Designing a minibinder against feruloyl-CoA synthase

This site on Pseudomonas feruloyl-CoA synthase posed a mixed chemical problem. Nonpolar proline, valine and methionine side chains lay among arginines, acids and small polar residues. A binder for such a surface has to cover the greasy parts without cutting polar groups off from water and leaving them unpaired.

The target sequence was: MSSDIRSSTLHSEDSSPRYRQVSIGHPPIEVREEQGILHMRALEPLAQLSDRLLDRLVYWASIRPQQTFIAARDSRGGWRKVSYADMLTDVRAIAQSLLAYGLSAERPLALLSGNDIEHLQLALGAMYAGIPYCPVSPAYSVMSQDFAKLRHVCEVLQPGLVFVSEAAPFQRAIDAVIPADTPIITVRGQLAGRRPLSFASLFDQPVRSAWRP

The starting design, a 93-residue helical minibinder, was: SSNEEYKGMFKELIEQGKKGELDKKDFKALFSYIATQADIANGGNIDPEMRKLIEEAFKELMEKYAGVKVDEEEIKKMSLADMLDKADEAFSS

The two are predicted to dock like this:
């Protein structure tokens, strides 16, 4: 079996065509009116790859649980590795937590920050749960002064949950665009005037044995 | 590609810094985020154009916002981790 996946370059813009997703960023991206489907040329092939990636994760977690599923560079020049078993466990826990937050096609997950392991975990968790999610170019949050593109995306999506990997670089965008009652998850940092949920809190609920998407 | 997006982000950060549109906390946070994301996306193999932009933004961060003079030849030898550590040190005092 040659389905070992070693990737440090998985894009968060991967999405399934059966999910409501929007990809907005560079190269030029057009948001389609069809239920917020992402920048489709790049994302639909990557979305199908993400479906295969989830299938491969489930399969190989039972066969080679300790083998590295993904290795990614961390912020200090080291490497962070996640095994097949650990990734599947995390993905299933995240999937269950996303459902407990009441996420749905009407209130999808929005991912405002760029690619990292937590972003991939959330994307795979949403995919596992059948929850629509939208990866958004980080430039819309970190390089804008009026945040017009981010505001448009959020008006279309009406997200029920927003993710940023770091609080501080996203503070201005969140203040300008994200309604005060919309929950925000961050991995690191604090938001002034707001109380984000910790990414770690997504693992507080045990995965129910009968639960599956 | 994502590399052209990161280069654009650095150019915009540098421009906003020159215009005084960012306070020091925001400039540091944006620099740290963008540089880290570019490094992660490239597996540590930053092309020369992007490296030059990182160095320019770092010099602006240290000299304009932290008030710390930095030598351009020393900057060329610094890893991203070195830059982030030096910025953290300068902003923690």
């Amino acid at each position: 079996m040659s389905s070992d996946i070693r990737s440090s370059t998985l894009h968060s813009e991967d999405s399934s065509p059966r999910y409501r997703q929007v990809s907005i960023g560079h190269p030029p991206i057009e948001v389609r009116e069809e239920q917020g489907i992402l920048h489709m040329r790049a994302l639909e092939p990557l979305a199908q790859l993400s479906d295969r990636l989830l299938d491969r994760l489930v399969y190989w977690a039972s066969i080679r649980p300790q083998q590295t599923f993904i290795a990614a560079r961390d912020s200090r020049g080291g490497w962070r590795k996640v095994s097949y078993a650990d990734m599947l466990t995390d993905v299933r826990a995240i999937a269950q937590s996303l459902l407990a937050y009441g996420l749905s096609a009407e209130r999808p997950l929005a991912l405002l920050s760029g690619n990292d392991i937590e972003h991939l975990q959330l994307a795979l968790g949403a995919m596992y749960a059948g929850i629509p999610y939208c990866p958004v170019s980080p430039a819309y949050s970190v390089m804008s002064q009026d945040f017009a593109k981010l505001r448009h995306v959020c008006e279309v999506l009406q997200p029920g949950l927003v993710f940023v990997s770091e609080a501080a670089p996203f503070q201005r965008a969140i203040d300008a665009v994200i309604p005060a009652d919309t929950p925000i998850i961050t991995v690191r940092g604090q938001l002034a005037g707001r109380r984000p949920l910790s990414f770690a809190s997504l693992f507080d609920q045990p995965v129910r044995s009968a639960w599956r998407p | 590609s994502s590399n052209e997006e990161y280069k654009g982000m650095f150019k915009e950060l540098i421009e906003q810094g020159k215009k005084g549109e960012l306070d020091k906390k925001d400039f540091k946070a944006l620099f740290s985020y963008i540089a880290t994301q570019a490094d992660i996306a490239n597996g540590g193999n930053i092309d020369p154009e992007m490296r030059k932009l990182i160095e320019e933004a770092f010099k602006e961060l240290m000299e304009k916002y932290a008030g710390v003079k930095v030598d351009e030849e020393e900057i060329k030898k610094m890893s991203l981790a070195d830059m982030l550590d030096k910025a953290d040190e300068a902003f923690s005092s």

Every structure and binding outcome here came from prediction, and nothing was measured. In each round a script mutated the running best, initially the starting design. Mutations always refer to the binder, and target residues are marked as such.

Round 1 combined Glu5Arg in helix 1 with Glu21Phe in a loop. The glutamates had hydrogen bonded to the target's Ser137 and Gln145, respectively. By the model, the mutant was far less likely to bind. It adopted a different pose, with Arg5 bonding to the backbone of target Glu106, Leu157 and Gln158, and Phe21 against target His152. Replacing both polar contacts may have undermined the original placement, though neither mutation could be blamed alone.

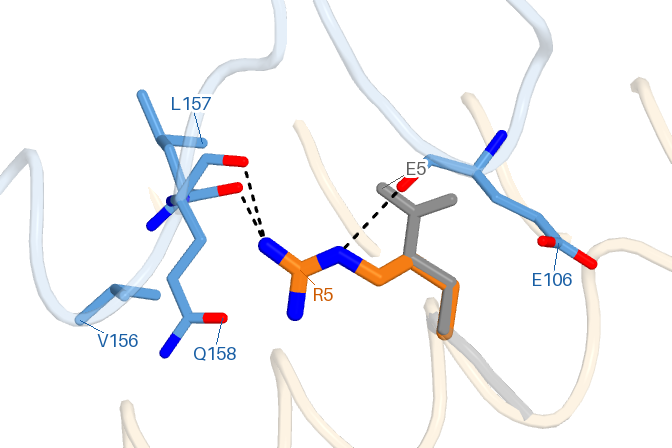
Glu5Arg near target Glu106, Leu157 and Gln158, with the old binder laid onto the new pose, the old side chain gray, the new one orange and target residues blue. Here and below, any dashes link polar atoms that lie close in one sampled model; a bond that most other predictions lack is treated as absent in the text.

Round 2 tried Asp26Glu in helix 2, where the aspartate rested against the target's Arg172. The predicted chance of binding hardly moved, and the mutation was not kept. Glu26 met the same arginine, suggesting that either length of acid fitted there.

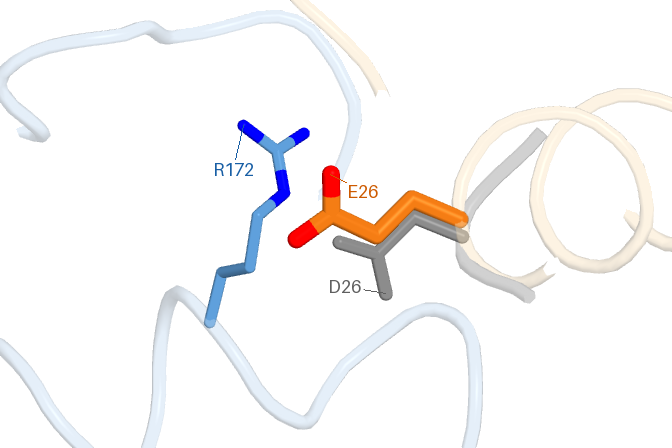
Asp26Glu beside target Arg172.

Round 3 paired Gly44Tyr with Leu84Val. The loop glycine had only grazed target Arg73, while Leu84 in helix 5 lay against target Arg76. The model judged this design less likely to bind. Tyr44 leaned on Arg73 and bonded to its backbone, but the shorter Val84 lost contact. The pose shifted, separating binder Tyr33, Thr36 and Asp39 from their packing against target Glu166, Ser75 and Arg73. Those losses probably outweighed the new loop contact.

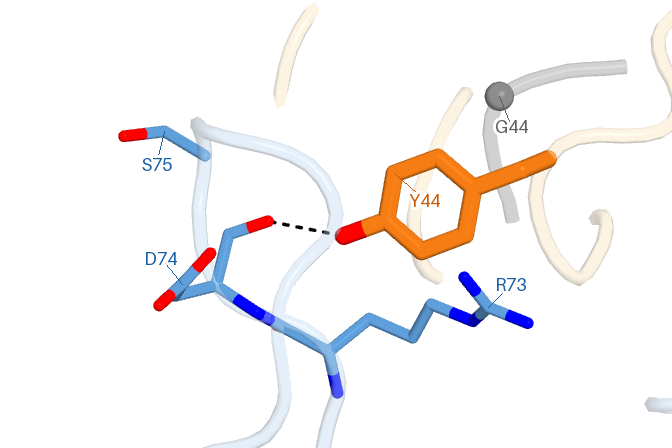
Gly44Tyr with target Arg73, Asp74 and Ser75.

Round 4 made Glu4Ile and Met9Ala in helix 1. Glu4 had no lasting partner, whereas Met9 spanned the target's Pro138, Ala139 and Met143. Binding became far less likely in the model. Ile4 stayed out of contact, Ala9 reached only Met143, and the pose shifted. A likely explanation was that a methyl group could not cover the nonpolar patch as methionine had, although Ile4 may have contributed.

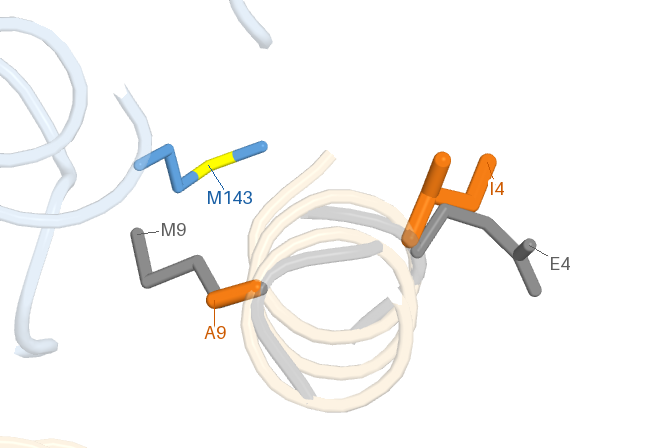
Met9Ala and Glu4Ile with target Met143, the old binder laid onto the new pose.

Round 5 brought Glu5His and Asp39Glu. Glu5 had bonded to target Ser137, and Asp39 in helix 2 had formed a salt bridge with target Arg73. The pair left the design far less likely to bind, by the model. In a different pose, His5 bonded to the backbone of target Glu106, and Glu39 had no regular partner. Keeping the charge at 39 did not preserve the bridge, perhaps because of the extra length, perhaps because His5 favored another placement.

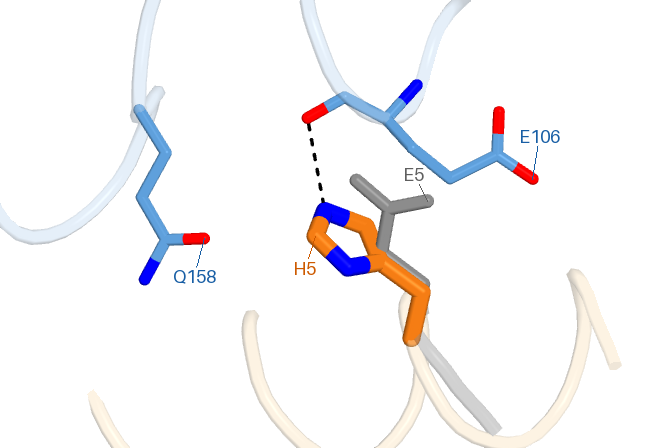
Glu5His near target Glu106 and Gln158, the old binder laid onto the new pose.

Round 6 tested Gly44His and Ala81Val, at loop and helix 5 positions that just brushed the target's Arg73 and Arg76, respectively. The model rated the result far less likely to bind. Both larger residues settled against their arginines, but binder Asp39 lost its salt bridge to Arg73. The added packing seemed a poor trade for that charge pair.

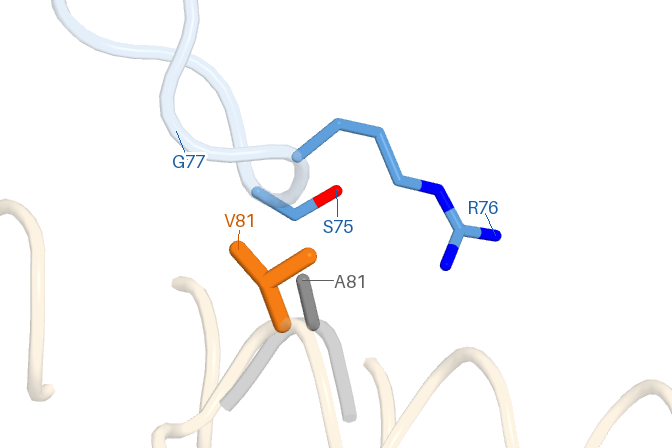
Ala81Val beside target Ser75, Arg76 and Gly77.

Round 7 introduced Ser1Asn and Glu5Gln. The terminal serine had no stable target contact, and Glu5 had its bond to target Ser137. This version was predicted to be less likely to bind. Neither new residue engaged the target, and binder Asp88 lost its bridge to target Arg76. Giving up the contact at position 5 with nothing in exchange may have been the cost.

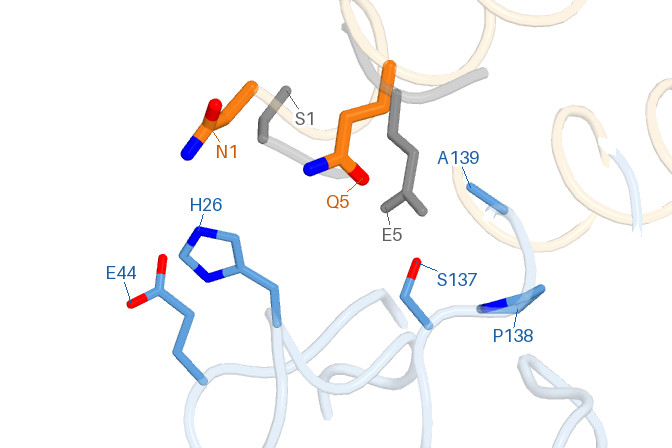
Glu5Gln and Ser1Asn, with target residues including Ser137, Pro138 and Ala139.

Round 8 made Glu63Asp in helix 3, at a residue outside the interface. The design was about as likely to bind as before, by the model. Asp63 also stayed clear of the target. Binder Glu21 lost its hydrogen bond to target Gln145, hinting that this bond mattered little.

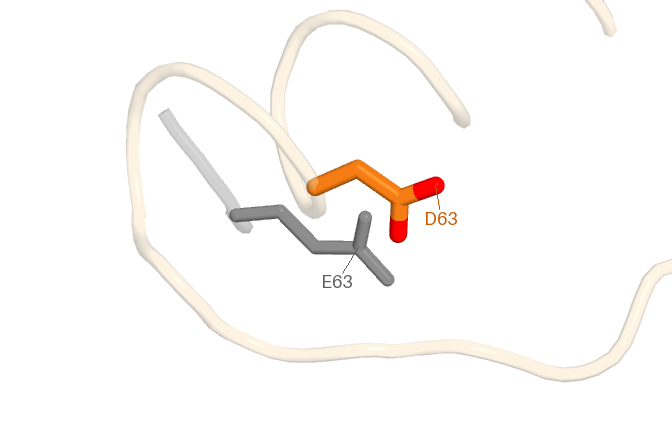
Glu63Asp, with no target residue near enough to draw.

Round 9 tried Leu30Tyr in helix 2, where leucine sat against the target's Val142 and Pro169. The modelled likelihood of binding stayed about level. Tyr30 kept those neighbors, reached target Met143 and hydrogen bonded to target Arg172, while binder Leu13, Ile34 and Gln37 gained contacts too. The richer interface did not explain the flat result.

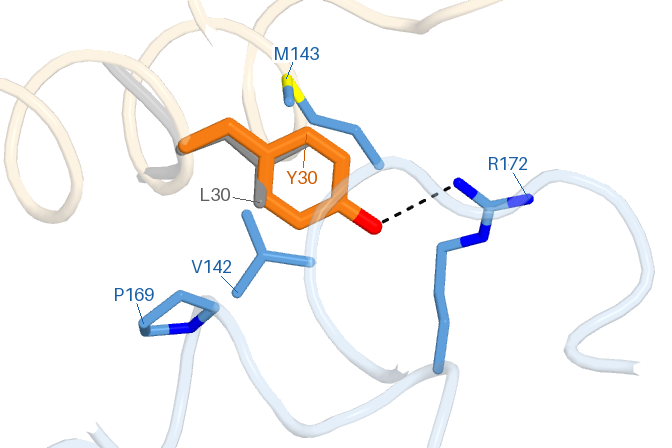
Leu30Tyr among target Val142, Met143, Pro169 and Arg172.

Round 10 combined Glu21Asp and Asp39Phe, replacing the hydrogen bond partner of target Gln145 and the salt bridge partner of target Arg73. According to the model, binding was less likely. The pose shifted, Asp21 scarcely reached Gln145, and Phe39 lay across target Arg73, Asp74 and Ser75. A ring can cover an arginine but cannot balance its charge, which may account for part of the decline.

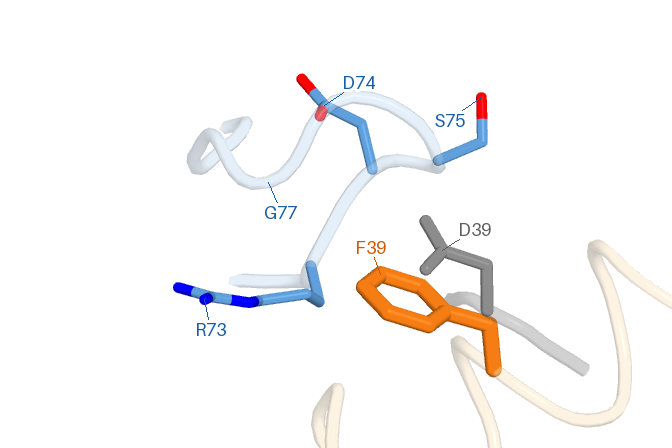
Asp39Phe with target Arg73, Asp74, Ser75 and Gly77.

Round 11 made Asp88Thr in helix 5, removing an acid that bridged to target Arg76. The model found binding about equally likely. Thr88 made no persistent contact, and binder Tyr33 parted from target Glu166. Binder Asp85 also paired with Arg76, so it may have been enough to satisfy that charge.

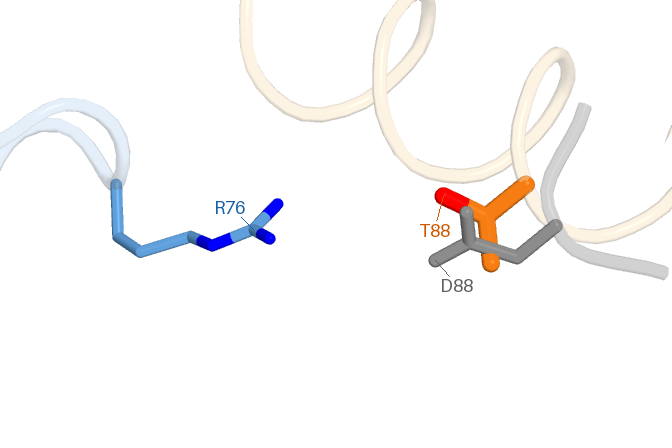
Asp88Thr near target Arg76.

Round 12 replaced the same partner of target Arg76 through Asp88Gln. Again the predicted prospects of binding were essentially unchanged. Gln88 did not hold on to the target, supporting the idea that this bridge was dispensable. The starting design remained the running best.

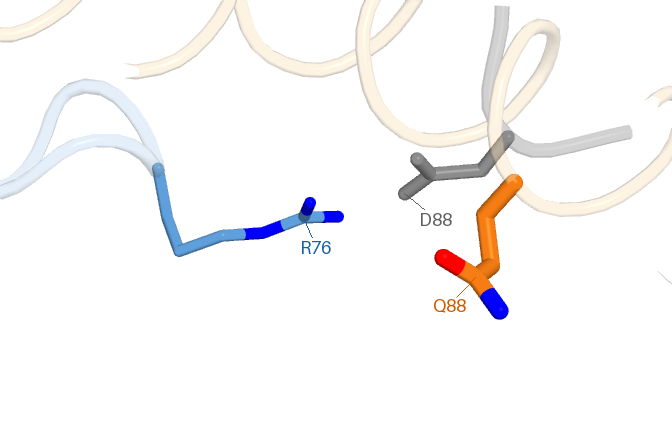
Asp88Gln near target Arg76.

Round 13 tested Glu12Gln in helix 1, where glutamate lay against the target's Met143. The mutant was more likely to bind, by the model, and became the running best. Gln12 kept the packing and added a hydrogen bond to the Met143 backbone. An amide can donate a hydrogen to a backbone carbonyl, which a carboxylate cannot do. That plausibly outweighed binder Glu21 and Tyr33 losing their bond to target Gln145 and contact with target Glu166, respectively.

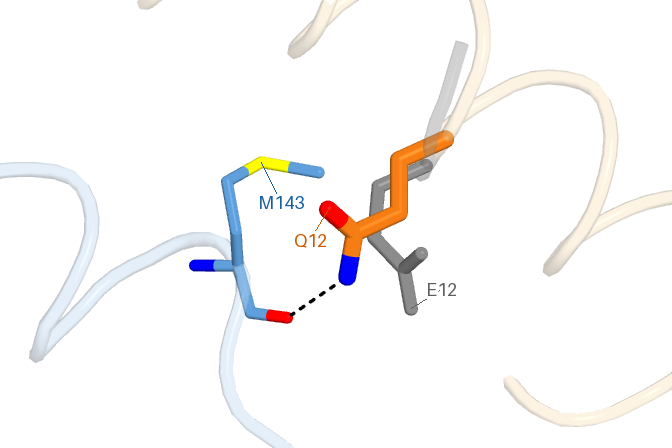
Glu12Gln beside target Met143.

Round 14 joined Asp26Glu with Leu30Lys. Asp26 by then formed a salt bridge with target Arg172, and Leu30 touched target Val142 and Pro169. The model made this design more likely to bind, and both mutations were carried forward. Glu26 kept the bridge, while Lys30 lay along Val142 and bonded to its backbone, despite the nearby positive charge of Arg172. The pose shifted, bringing binder Met9 onto target Val142 and binder Tyr33 onto target Ser113 and Pro138, while Gln12 lost its backbone bond. Since Asp26Glu alone had been neutral earlier, the gain probably involved the lysine, whose greasy stem and donor tip may have worked together with the longer acid.

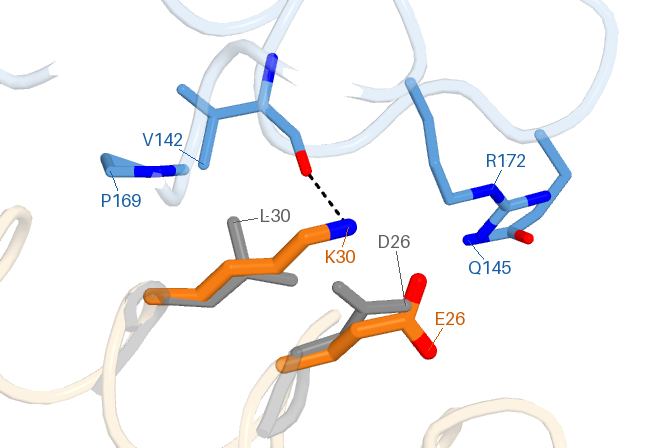
Leu30Lys and Asp26Glu with target Val142, Gln145, Pro169 and Arg172.

Round 15 made Glu5Met and Thr36Asn. Glu5 still bonded to target Ser137, while Thr36 in helix 2 no longer had a consistent contact. Binding was more likely in the model, and the pair entered the running best. Met5 rested on target Pro138 and Asn36 on target Ser75, although binder Tyr33 left target Ser113. Either mutation could have supplied the gain. Unlike earlier replacements at position 5, methionine exchanged the hydrogen bond for nonpolar contact on the same patch, which may be why that bond could go.

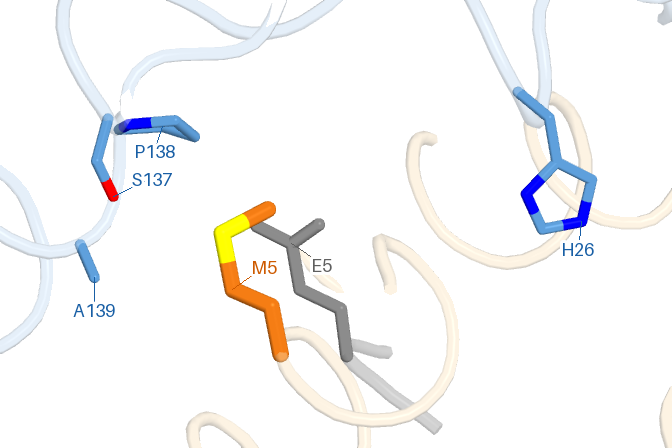
Glu5Met near target His26, Ser137, Pro138 and Ala139.

Round 16 paired Met9Val with Gly44Met. Met9 covered the target's Ala139, Val142 and Met143, and Gly44 skimmed target Arg73. By the model, the design was far less likely to bind, and it was dropped. Val9 retained only Met143, and Met44 added no real contact. Binder Gln12 regained its backbone bond, but Met5 and Ile40 came away from target Pro138 and Arg73. A short residue at 9 again seemed to uncover the nonpolar patch, though losing glycine's flexibility could also have hurt.

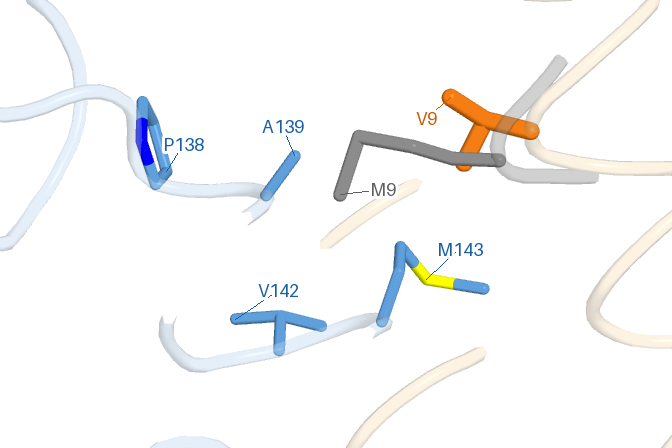
Met9Val with target Pro138, Ala139, Val142 and Met143.

Round 17 tried Glu21Asn, at a loop residue now only faintly touching target Gln145. The model saw no real change in the chance of binding, so Glu21 stayed. Asn21 was similarly remote, as might be expected at the rim of an interface.

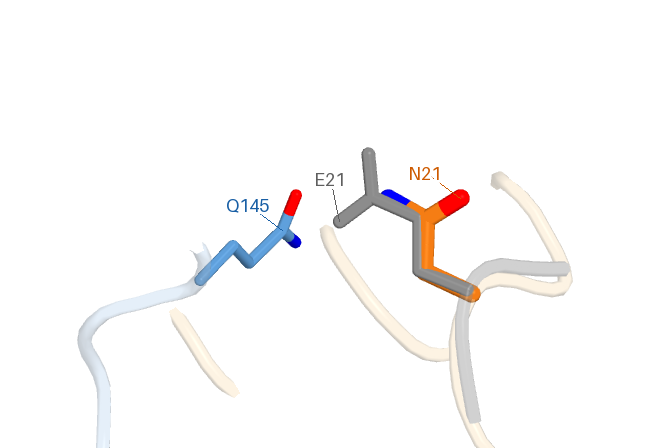
Glu21Asn near target Gln145.

Round 18 made Gln12Glu, restoring the original residue where glutamine lay against target Met143. The reverted design was about as likely to bind, by the model, and Gln12 was retained. Glu12 packed in the same place. Glutamine's backbone bond was already absent from the running best, so its earlier advantage had probably depended on the earlier pose.

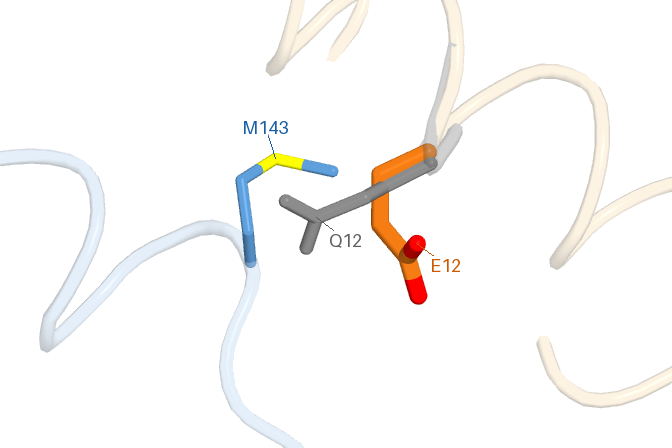
Gln12Glu beside target Met143.

The overall best was the design from round 15, carrying Glu5Met, Glu12Gln, Asp26Glu, Leu30Lys and Thr36Asn. By the model it was far more likely to bind than the start, and its interface was predicted with confidence.

Its sequence was: SSNEMYKGMFKQLIEQGKKGELDKKEFKAKFSYIANQADIANGGNIDPEMRKLIEEAFKELMEKYAGVKVDEEEIKKMSLADMLDKADEAFSS

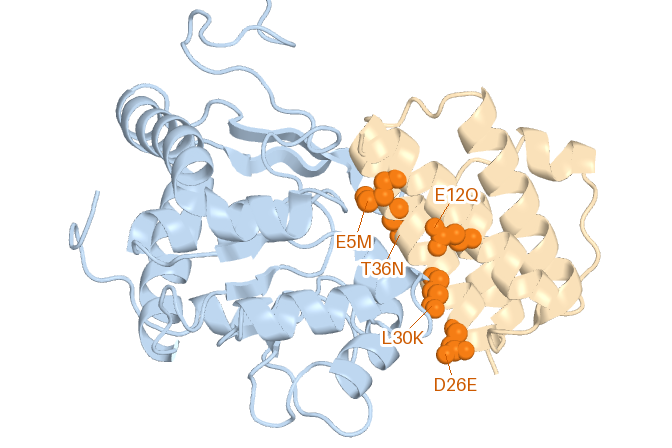
The whole final complex, with the target pale blue, the binder pale orange and side chains that differ from the start as orange spheres.

For this target, the predictions favored long, flexible nonpolar side chains on helix 1, with Met5 on target Pro138 and Met9 across target Ala139, Val142 and Met143. Helix 2 supplied the center of the interface. Its Tyr33, never mutated, sat among target Pro138, Val142, Pro169 and Phe170 and bonded to the backbone of target Gly114, while Ala29 and Ile34 added packing. Around this core, binder Gln16, Lys30 and Gln37 hydrogen bonded to the backbone of target Met143, Val142 and Asn115, respectively.

The predictions also favored an acid facing each contacted arginine: binder Glu26 for target Arg172, Asp39 for target Arg73 and Asp85 for target Arg76. Binder positions 21, 63 and 88 tolerated the single mutations tried. The changes to avoid, all seen only in paired mutations, were shortening Met9, replacing Asp39, adding bulk at Gly44, and putting arginine, histidine or glutamine at position 5. Extra contacts alone did not make binding more likely in the model, which preferred the nonpolar patch covered, the neighboring backbone hydrogen bonded and the arginines paired.